# Fitting a nanobody to a bacterial MoaD/ThiS family protein

The site on this bacterial MoaD/ThiS family protein posed a mixed chemical problem. Aromatic and aliphatic side chains lay beside acidic ones, so a binder had to cover a greasy surface while leaving the carboxylates with water or a polar partner. All structures and outcomes here were computed from predicted interfaces, not measured.

Target sequence: MENFPKPIKIKIFYDKDLKEITQKNSEESIVSEGIYFIDLLYFIFSSYPEISKIFPPGKLGLLLNGERPNEFDILEDGDEVSLIGVKEVEETRWN

Starting nanobody: DVQLVESGGGLVQPGGSLRLSCAASESISSIIAIAWYRQGPGEQRELVAVIFDSGWTFYADSVKGRFTISRDNAKNMVYLLMSNLRPEDTAVYYCNRYRSEPWGQGTQVTVSS

Predicted structure:
């Protein structure tokens, strides 16, 4: 009987703004097969509470394998997740 | 431990609207994620919507565009605004911390002509 969840590897990338909190450009996370993308977000926000405080929805981009994730996407082995910050310097949109 | 109590259910016609409430016994400001689930007759409980303390929200495809989850930390309340209701939305709705147990009694929503 093979009903236990298989471990999978997820690679997480932090852009330069997120790196100020995480102190790393990337990390690997070992998670159980079958978890949702939002489960990974729960883990990240638990590990780095400042991310959710500094980068609320209008200031944080989320990508799954380079594309906008569907809300209840299930993660697969080798998936790449990117967190992209939107800093206040973007208000210098003038020329 | 934080107790979450659902209310606001009722009988509503198709196309109608209803707002469910989830009252917390303690502050919810430190709870990372709170969710609404539902269980229809003879069905498995399913995730409907999630709201994070950061303000991020996520919805099941079946309710996206029709339901809105919100939280009011000052009042220790979480809400589910349901619009354009359909018979398939008939279920007992539960509010809980995301992926947590135990479950409350829920609040019944019945969509029927």
């Amino acid at each position: 009987m093979e009903n236990f969840p298989k471990p999978i590897k997820i690679k997480i990338f932090y852009d330069k703004d997120l790196k100020e909190i995480t102190q790393k450009n990337s990390e690997e996370s070992i998670v159980s097969e079958g978890i949702y993308f939002i489960d990974l977000l729960y883990f990240i926000f638990s590990s780095y509470p400042e991310i959710s405080k500094i980068f609320p929805p209008g200031k944080l981009g989320l990508l799954l394998n380079g594309e906008r994730p569907n809300e209840f996407d299930i993660l697969e082995d080798g998936d790449e997740v990117s967190l992209i910050g939107v800093k206040e310097v973007e208000e210098t949109r003038w020329n | 431990d934080v107790q979450l109590v659902e209310s606001g259910g009722g009988l509503v016609q198709p196309g109608g609207s209803l707002r469910l409430s989830c009252a917390a016994s303690e502050s919810i400001s430190s709870i990372i994620a709170i969710a609404w689930y539902r269980q229809g007759p003879g069905e498995q409980r399913e995730l409907v919507a999630v709201i994070f303390d950061s303000g991020w929200t996520f919805y099941a495809d079946s309710v996206k565009g029709r339901f809105t989850i919100s939280r009011d930390n000052a009042k220790n309340m979480v809400y589910l605004l349901m619009s354009n209701l359909r018979p398939e939305d008939t279920a007992v709705y539960y509010c809980n911390r995301y992926r947590s147990e135990p479950w409350g009694q829920g609040t019944q929503v019945t969509v029927s002509s």

Numbering is sequential along each chain and follows no antibody scheme. Each round made substitutions in the reference, the best design up to that point, beginning with the starting nanobody.

## Round 1: Phe52Met

Phe52, in the binder's CDR2, rested against target Tyr42 and Phe45. The sequence containing Phe52Met was predicted to bind much more loosely. No reliable pose emerged, perhaps because a flexible thioether could not replace ring packing in this version of the loop.

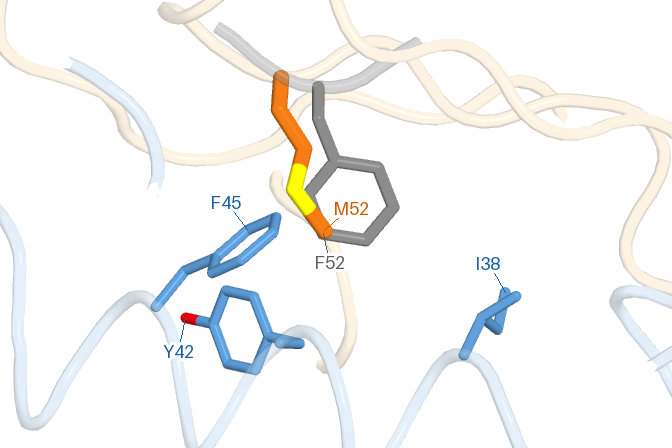
Phe52Met near target Ile38, Tyr42 and Phe45, with the old side chain gray, the new one orange and target residues blue. The close-ups each come from a single predicted structure, whose polar contacts are dashed; a bond that most other predictions lack is treated as absent in the text.

## Round 2: Phe58Leu

CDR2's Phe58 contacted target Ile38, Leu41 and Glu71. With Phe58Leu in place, predicted binding fell sharply, and the binder's placement became uncertain. Leucine preserved hydrophobicity, so the ring's size or flat shape probably mattered.

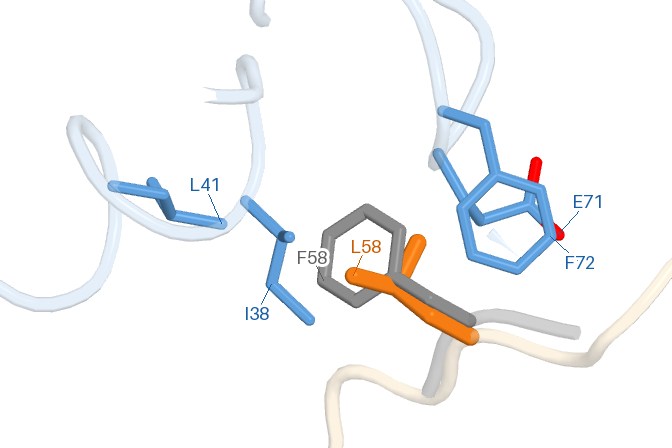
Phe58Leu beside target Ile38, Leu41, Glu71 and Phe72.

## Round 3: Phe58Asn

Phe58Asn replaced the same ring, next to target Ile38 and Leu41, with a small amide. This binder greatly underperformed the reference in modelled binding and had no dependable pose. A polar group likely made a poor partner for those aliphatic side chains.

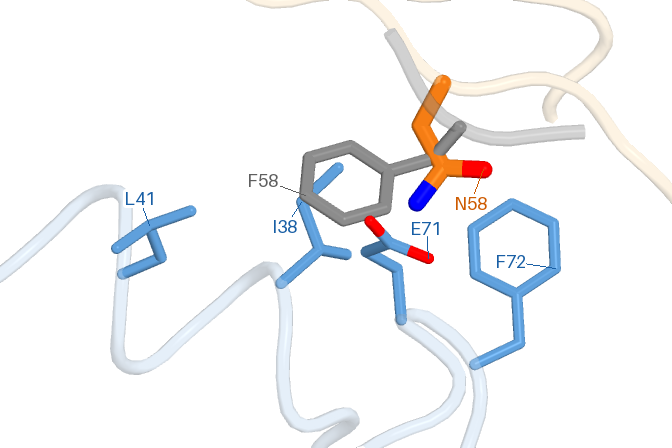
Phe58Asn beside target Ile38, Leu41, Glu71 and Phe72.

## Round 4: Trp56Phe, Phe58Val and Tyr98Lys

Alongside binder Phe58, this round changed CDR2's Trp56, which lay against target Phe45, Pro57, Leu60 and Leu62, and CDR3's Tyr98, which touched target Ile38 and hydrogen-bonded to Asp39. The sequence containing Trp56Phe, Phe58Val and Tyr98Lys was predicted to bind far more loosely. Its pose was unresolved. Lost aromatic surface was a plausible cause, though no substitution could be singled out.

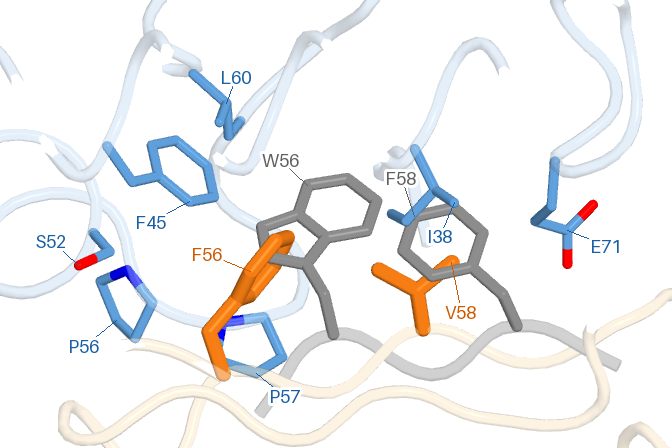
Trp56Phe and Phe58Val among target Ile38, Phe45, Pro57, Leu60 and Glu71.

## Round 5: Ser54Tyr, Tyr59Leu and Arg99Tyr

In CDR2, Ser54 touched target Ser52, and the Tyr59 backbone hydrogen-bonded to target Glu71. CDR3's Arg99 formed a salt bridge with target Asp39. With Ser54Tyr, Tyr59Leu and Arg99Tyr in place, computed binding dropped steeply, leaving no trustworthy pose. Removing the positive charge or adding bulk at position 54 could each have contributed.

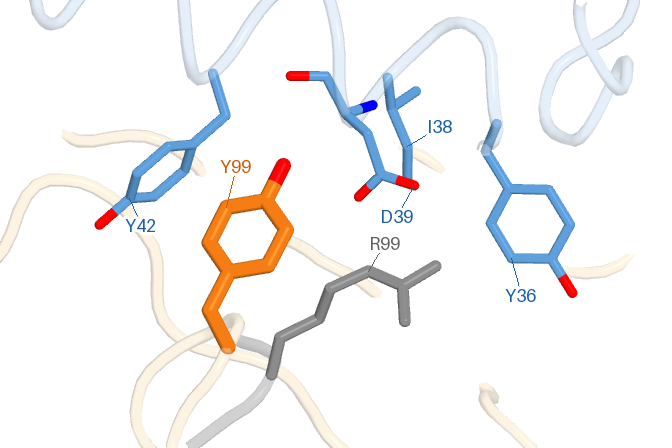
Arg99Tyr laid onto the earlier design's pose, near target Tyr36, Ile38, Asp39 and Tyr42.

## Round 6: Tyr59Ile

Tyr59Ile changed only the CDR2 residue whose backbone bonded to target Glu71. This binder underperformed the reference in predicted binding and could not be placed reliably. The contacts did not explain why, since isoleucine has the same backbone groups.

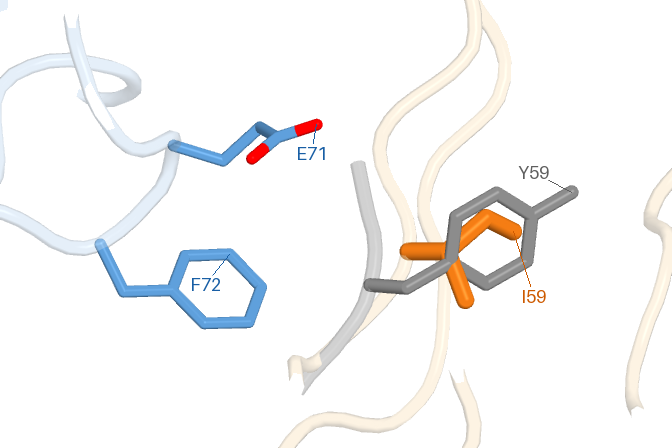
Tyr59Ile near target Glu71 and Phe72.

## Round 7: Trp56Tyr, Phe58Ser and Arg99Lys

Binder Trp56 and Phe58 covered hydrophobic surface around target Phe45 and Ile38, while binder Arg99 paired with target Asp39. The sequence containing Trp56Tyr, Phe58Ser and Arg99Lys was predicted to bind more loosely, with no settled pose. Lysine retained the charge, so reduced packing seemed a likely cause, but the effects were not separated.

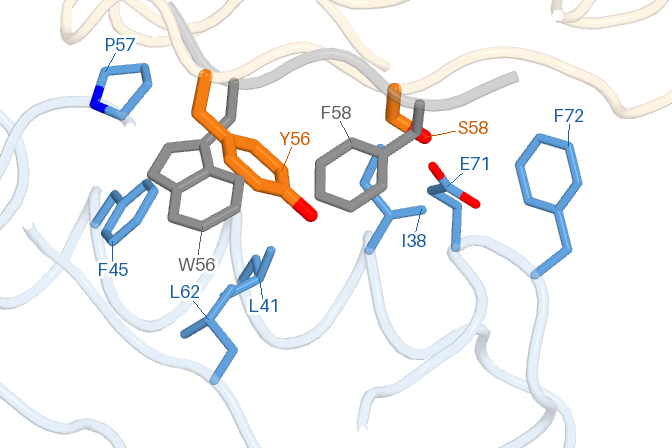
Trp56Tyr and Phe58Ser among target Ile38, Leu41, Phe45, Pro57, Leu62 and Glu71.

## Round 8: Phe52Tyr

Phe52Tyr added a hydroxyl to the CDR2 ring facing target Tyr42 and Phe45. With it in place, modelled binding fell. The pose was uncertain, but burying a hydroxyl without a partner might have been the cost.

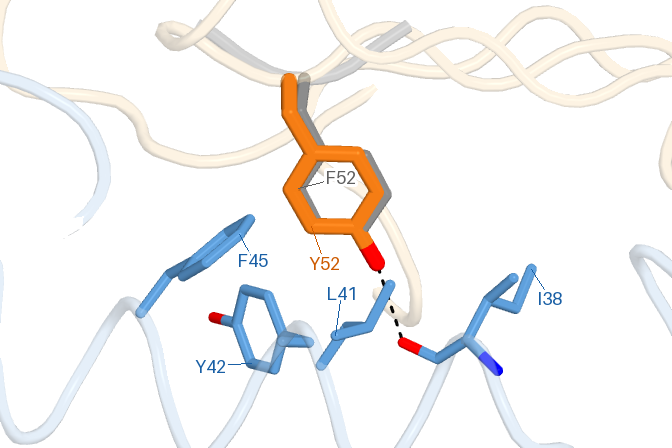
Phe52Tyr beside target Ile38, Leu41, Tyr42 and Phe45.

## Round 9: Ile32Val, Phe52Met and Ser54Gly

CDR1's Ile32 touched target Tyr42 and Ser46, binder Phe52 met target Tyr42 and Phe45, and binder Ser54 met target Ser52. The binder carrying Ile32Val, Phe52Met and Ser54Gly outperformed the starting design in predicted binding and became the reference.

Val32 and Met52 each lay against target Tyr42 and Phe45, while Gly54 only grazed the surface. Binder Trp56 gained contact with target Pro56 and a hydrogen bond to the target Phe55 backbone, and binder Arg99 reached target Tyr42. Target Glu71 lost its hydrogen bond with binder Tyr59 and its packing with binder Lys64.

Phe52Met alone had scored poorly, so its effect evidently depended on its neighbours. Smaller side chains may have let CDR2 settle differently, improving the fit of Trp56.

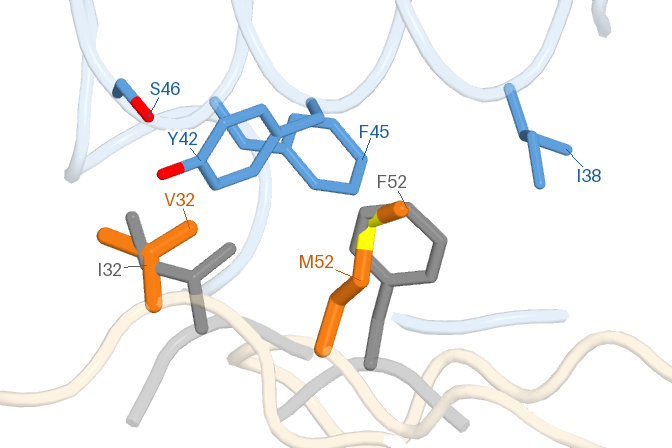
Phe52Met and Ile32Val beside target Ile38, Tyr42, Phe45 and Ser46.

## Round 10: Val32Gln, Val50Tyr and Trp56Val

Binder Val32 touched target Tyr42 and Phe45, CDR2's Val50 brushed target Ile38, and binder Trp56 spanned the patch around target Phe45 and Pro57. The sequence containing Val32Gln, Val50Tyr and Trp56Val was predicted to bind much more loosely, and no clear pose emerged. Losing the indole's packing and hydrogen bond probably hurt, though the other substitutions may have too.

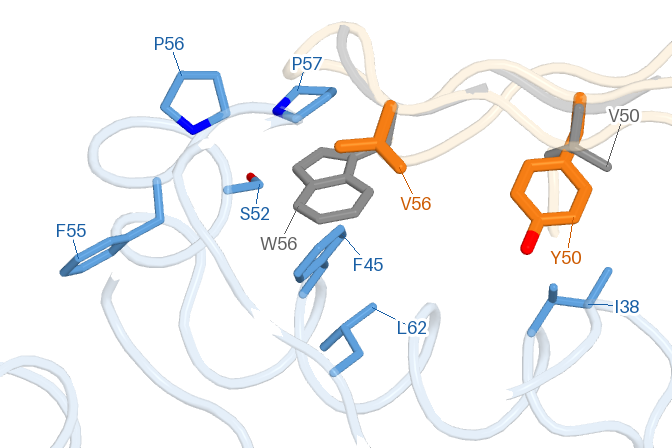
Trp56Val and Val50Tyr laid onto the earlier design's pose, near target Ile38, Phe45, Phe55, Pro56 and Pro57.

## Round 11: Tyr98Ile

In the reference, binder Tyr98 hydrogen-bonded to target Asp39 and leaned on target Tyr42. With Tyr98Ile in place, expected binding fell sharply and the pose became unreliable. Isoleucine has no side-chain donor, and its branched shape may also have fitted badly.

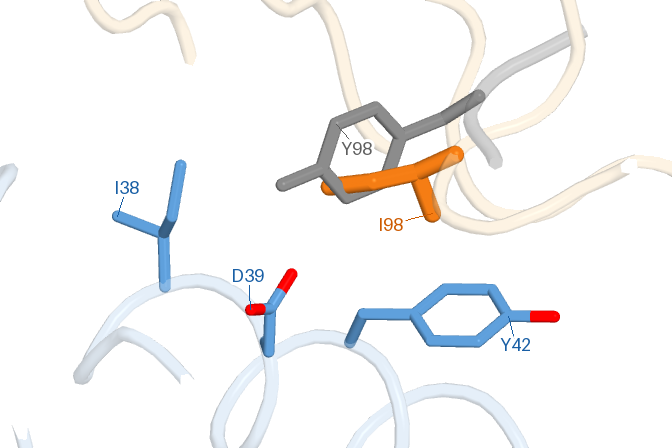
Tyr98Ile near target Ile38, Asp39 and Tyr42.

## Round 12: Asp53Leu, Gly54Ser and Tyr98Trp

CDR2's Asp53 and Gly54 only skimmed the surface around target Ser52, while binder Tyr98 engaged target Asp39 and Tyr42. The binder carrying Asp53Leu, Gly54Ser and Tyr98Trp fell far short of the reference in computed binding.

Trp98 kept the Asp39 hydrogen bond and spread across target Tyr36, Ile38 and Tyr42. Ser54 met target Phe45 and Ser52, and Leu53 found no stable partner. Binder Trp56, however, lost its bond to target Phe55 and its contact with target Pro56. A shifted CDR2 may have outweighed the added contacts.

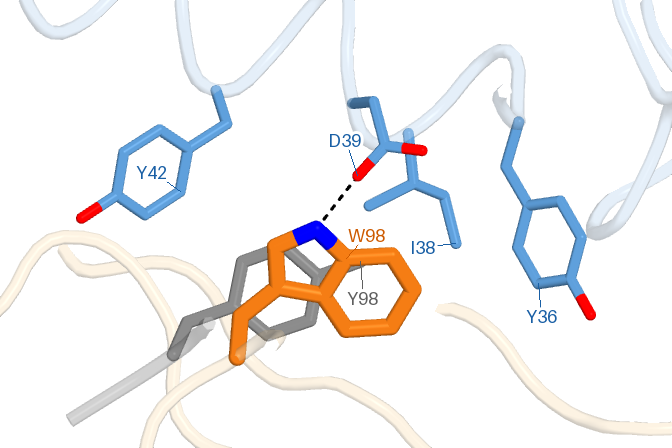
Tyr98Trp near target Tyr36, Ile38, Asp39 and Tyr42.

## Round 13: Tyr98Asn

Tyr98Asn put a short amide where the CDR3 phenol had met target Asp39 and Tyr42. This sequence was predicted to bind far more loosely and lacked a dependable pose. Asparagine can donate hydrogen bonds, but probably had neither the reach nor the packing surface of tyrosine.

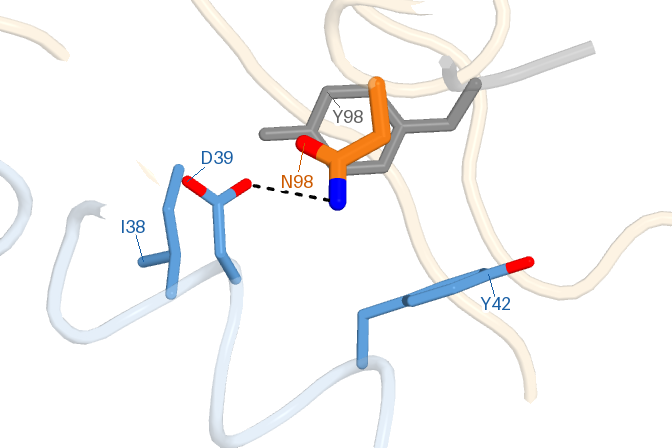
Tyr98Asn near target Ile38, Asp39 and Tyr42.

## Round 14: Tyr98Leu

Tyr98Leu made that same partner of target Asp39 and Tyr42 aliphatic. With it in place, predicted binding fell. Leu98 still touched target Tyr42, but the Asp39 hydrogen bond disappeared, as did binder Arg99's contact with Tyr42. The retained packing might explain why leucine cost less than isoleucine or asparagine.

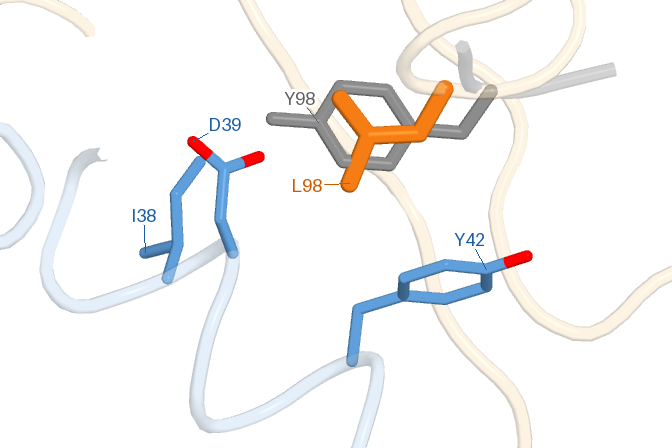
Tyr98Leu near target Ile38, Asp39 and Tyr42.

## Round 15: Phe58His, Tyr98Ala and Arg99Lys

Binder Phe58 covered target Ile38 and Leu41, while binder Tyr98 and Arg99 both engaged target Asp39 and Tyr42. The binder carrying Phe58His, Tyr98Ala and Arg99Lys greatly underperformed the reference in modelled binding. Its placement was uncertain. Earlier losses at positions 58 and 98 suggested likely causes, leaving the lysine's effect unknown.

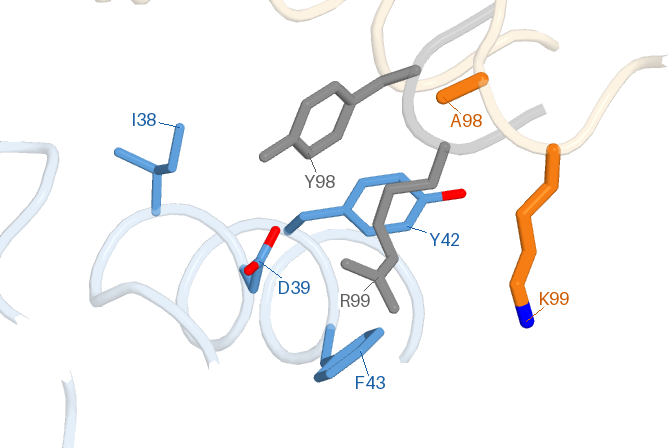
Arg99Lys and Tyr98Ala laid onto the earlier design's pose, near target Ile38, Asp39, Tyr42 and Phe43.

## Round 16: Thr57Lys

CDR2's Thr57 had no consistent target contact. The sequence containing Thr57Lys was predicted to bind more tightly and became the reference. Lys57 formed a backbone-to-backbone hydrogen bond with target Trp94 and touched target Asn95. Engaging the target's C-terminal tail apparently outweighed any repulsion from binder Lys64 now lying near target Arg93.

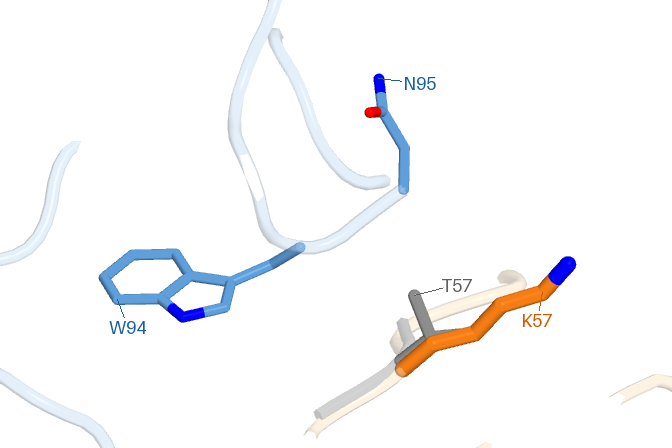
Thr57Lys beside target Trp94 and Asn95.

## Round 17: Lys57Leu

Lys57Leu replaced the CDR2 residue touching target Trp94 and Asn95. With leucine in place, computed binding declined. Leu57 made no lasting contact, and binder Trp56 lost its bond to target Phe55. Since threonine had not held the tail either, lysine's length or charge may have helped the backbones meet.

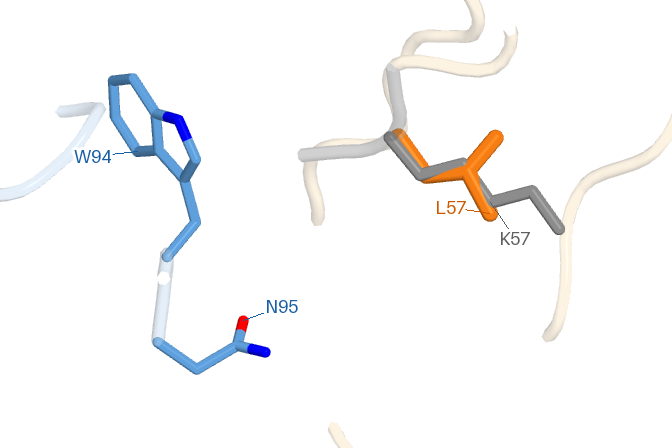
Lys57Leu beside target Trp94 and Asn95.

## Round 18: Gly54Phe

Binder Gly54 lightly brushed target Ser52, Pro56 and Pro57. The binder carrying Gly54Phe trailed the reference by a wide margin in predicted binding. Phe54 reached target Ser52 and Lys53, but binder Trp56 and Lys57 lost their hydrogen bonds to target Phe55 and Trp94, respectively. As in round 12, a side chain here seemed to displace the neighbouring residues.

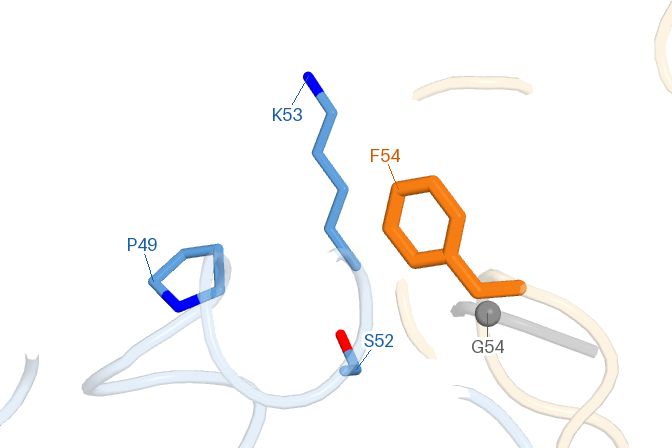
Gly54Phe near target Pro49, Ser52 and Lys53.

## Round 19: Asp53Ser

Binder Asp53 made only glancing contact with target Phe45 and Ser52. The sequence containing Asp53Ser was predicted to bind more tightly, and the substitution was kept. Ser53 hydrogen-bonded to target Ser52. A small neutral hydroxyl probably suited this edge better than a carboxylate, which is costly to strip of water.

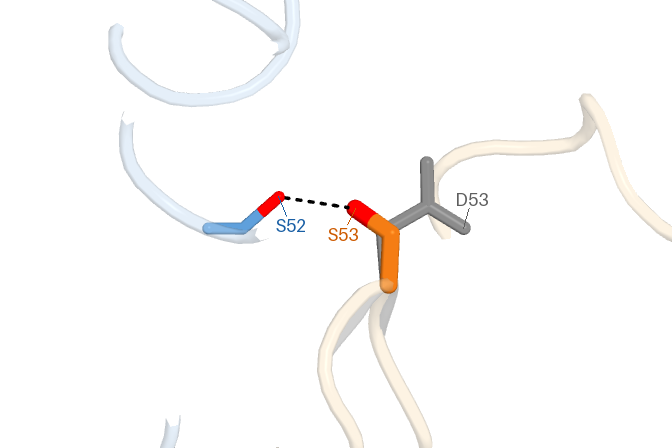
Asp53Ser beside target Ser52.

## The resulting design

The best design came from round 19 and carried Ile32Val, Phe52Met, Asp53Ser, Ser54Gly and Thr57Lys. It was predicted to bind far better than the starting nanobody, with a confidently modelled interface.

Final sequence: DVQLVESGGGLVQPGGSLRLSCAASESISSIVAIAWYRQGPGEQRELVAVIMSGGWKFYADSVKGRFTISRDNAKNMVYLLMSNLRPEDTAVYYCNRYRSEPWGQGTQVTVSS

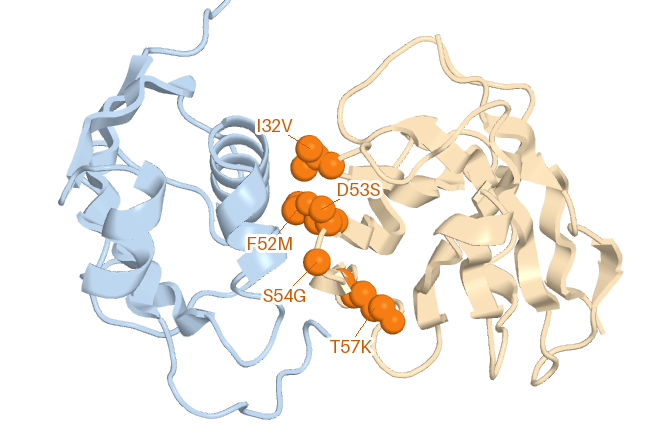
The whole final complex, with the target pale blue, the binder pale orange and side chains that differ from the start as orange spheres.

## What this target wants from a binder

The predictions favored large aromatics in CDR2. Binder Trp56 covered the patch around target Phe45 and Pro57 while bonding to the target Phe55 backbone, and binder Phe58 covered target Ile38 and Leu41. At target Asp39 and Tyr42, they favored side chains combining packing with polar reach: tyrosine at 98 and arginine at 99. Single substitutions supported Phe58 and Tyr98 directly, whereas Trp56 and Arg99 were only changed in combinations.

Around these anchors, the favored binder had Val32, Met52 and Gly54 as a set, a small hydrogen-bonding residue at 53, and lysine at 57. That lysine still touched target Asn95 in the final model, although its backbone bond to target Trp94 was no longer evident.

The predictions argued against shrinking the aromatic anchors, putting bulk at 54, or introducing Met52 or Ile59 alone. They also disfavored variants that gained local contacts at the expense of the hydrogen bond from binder Trp56.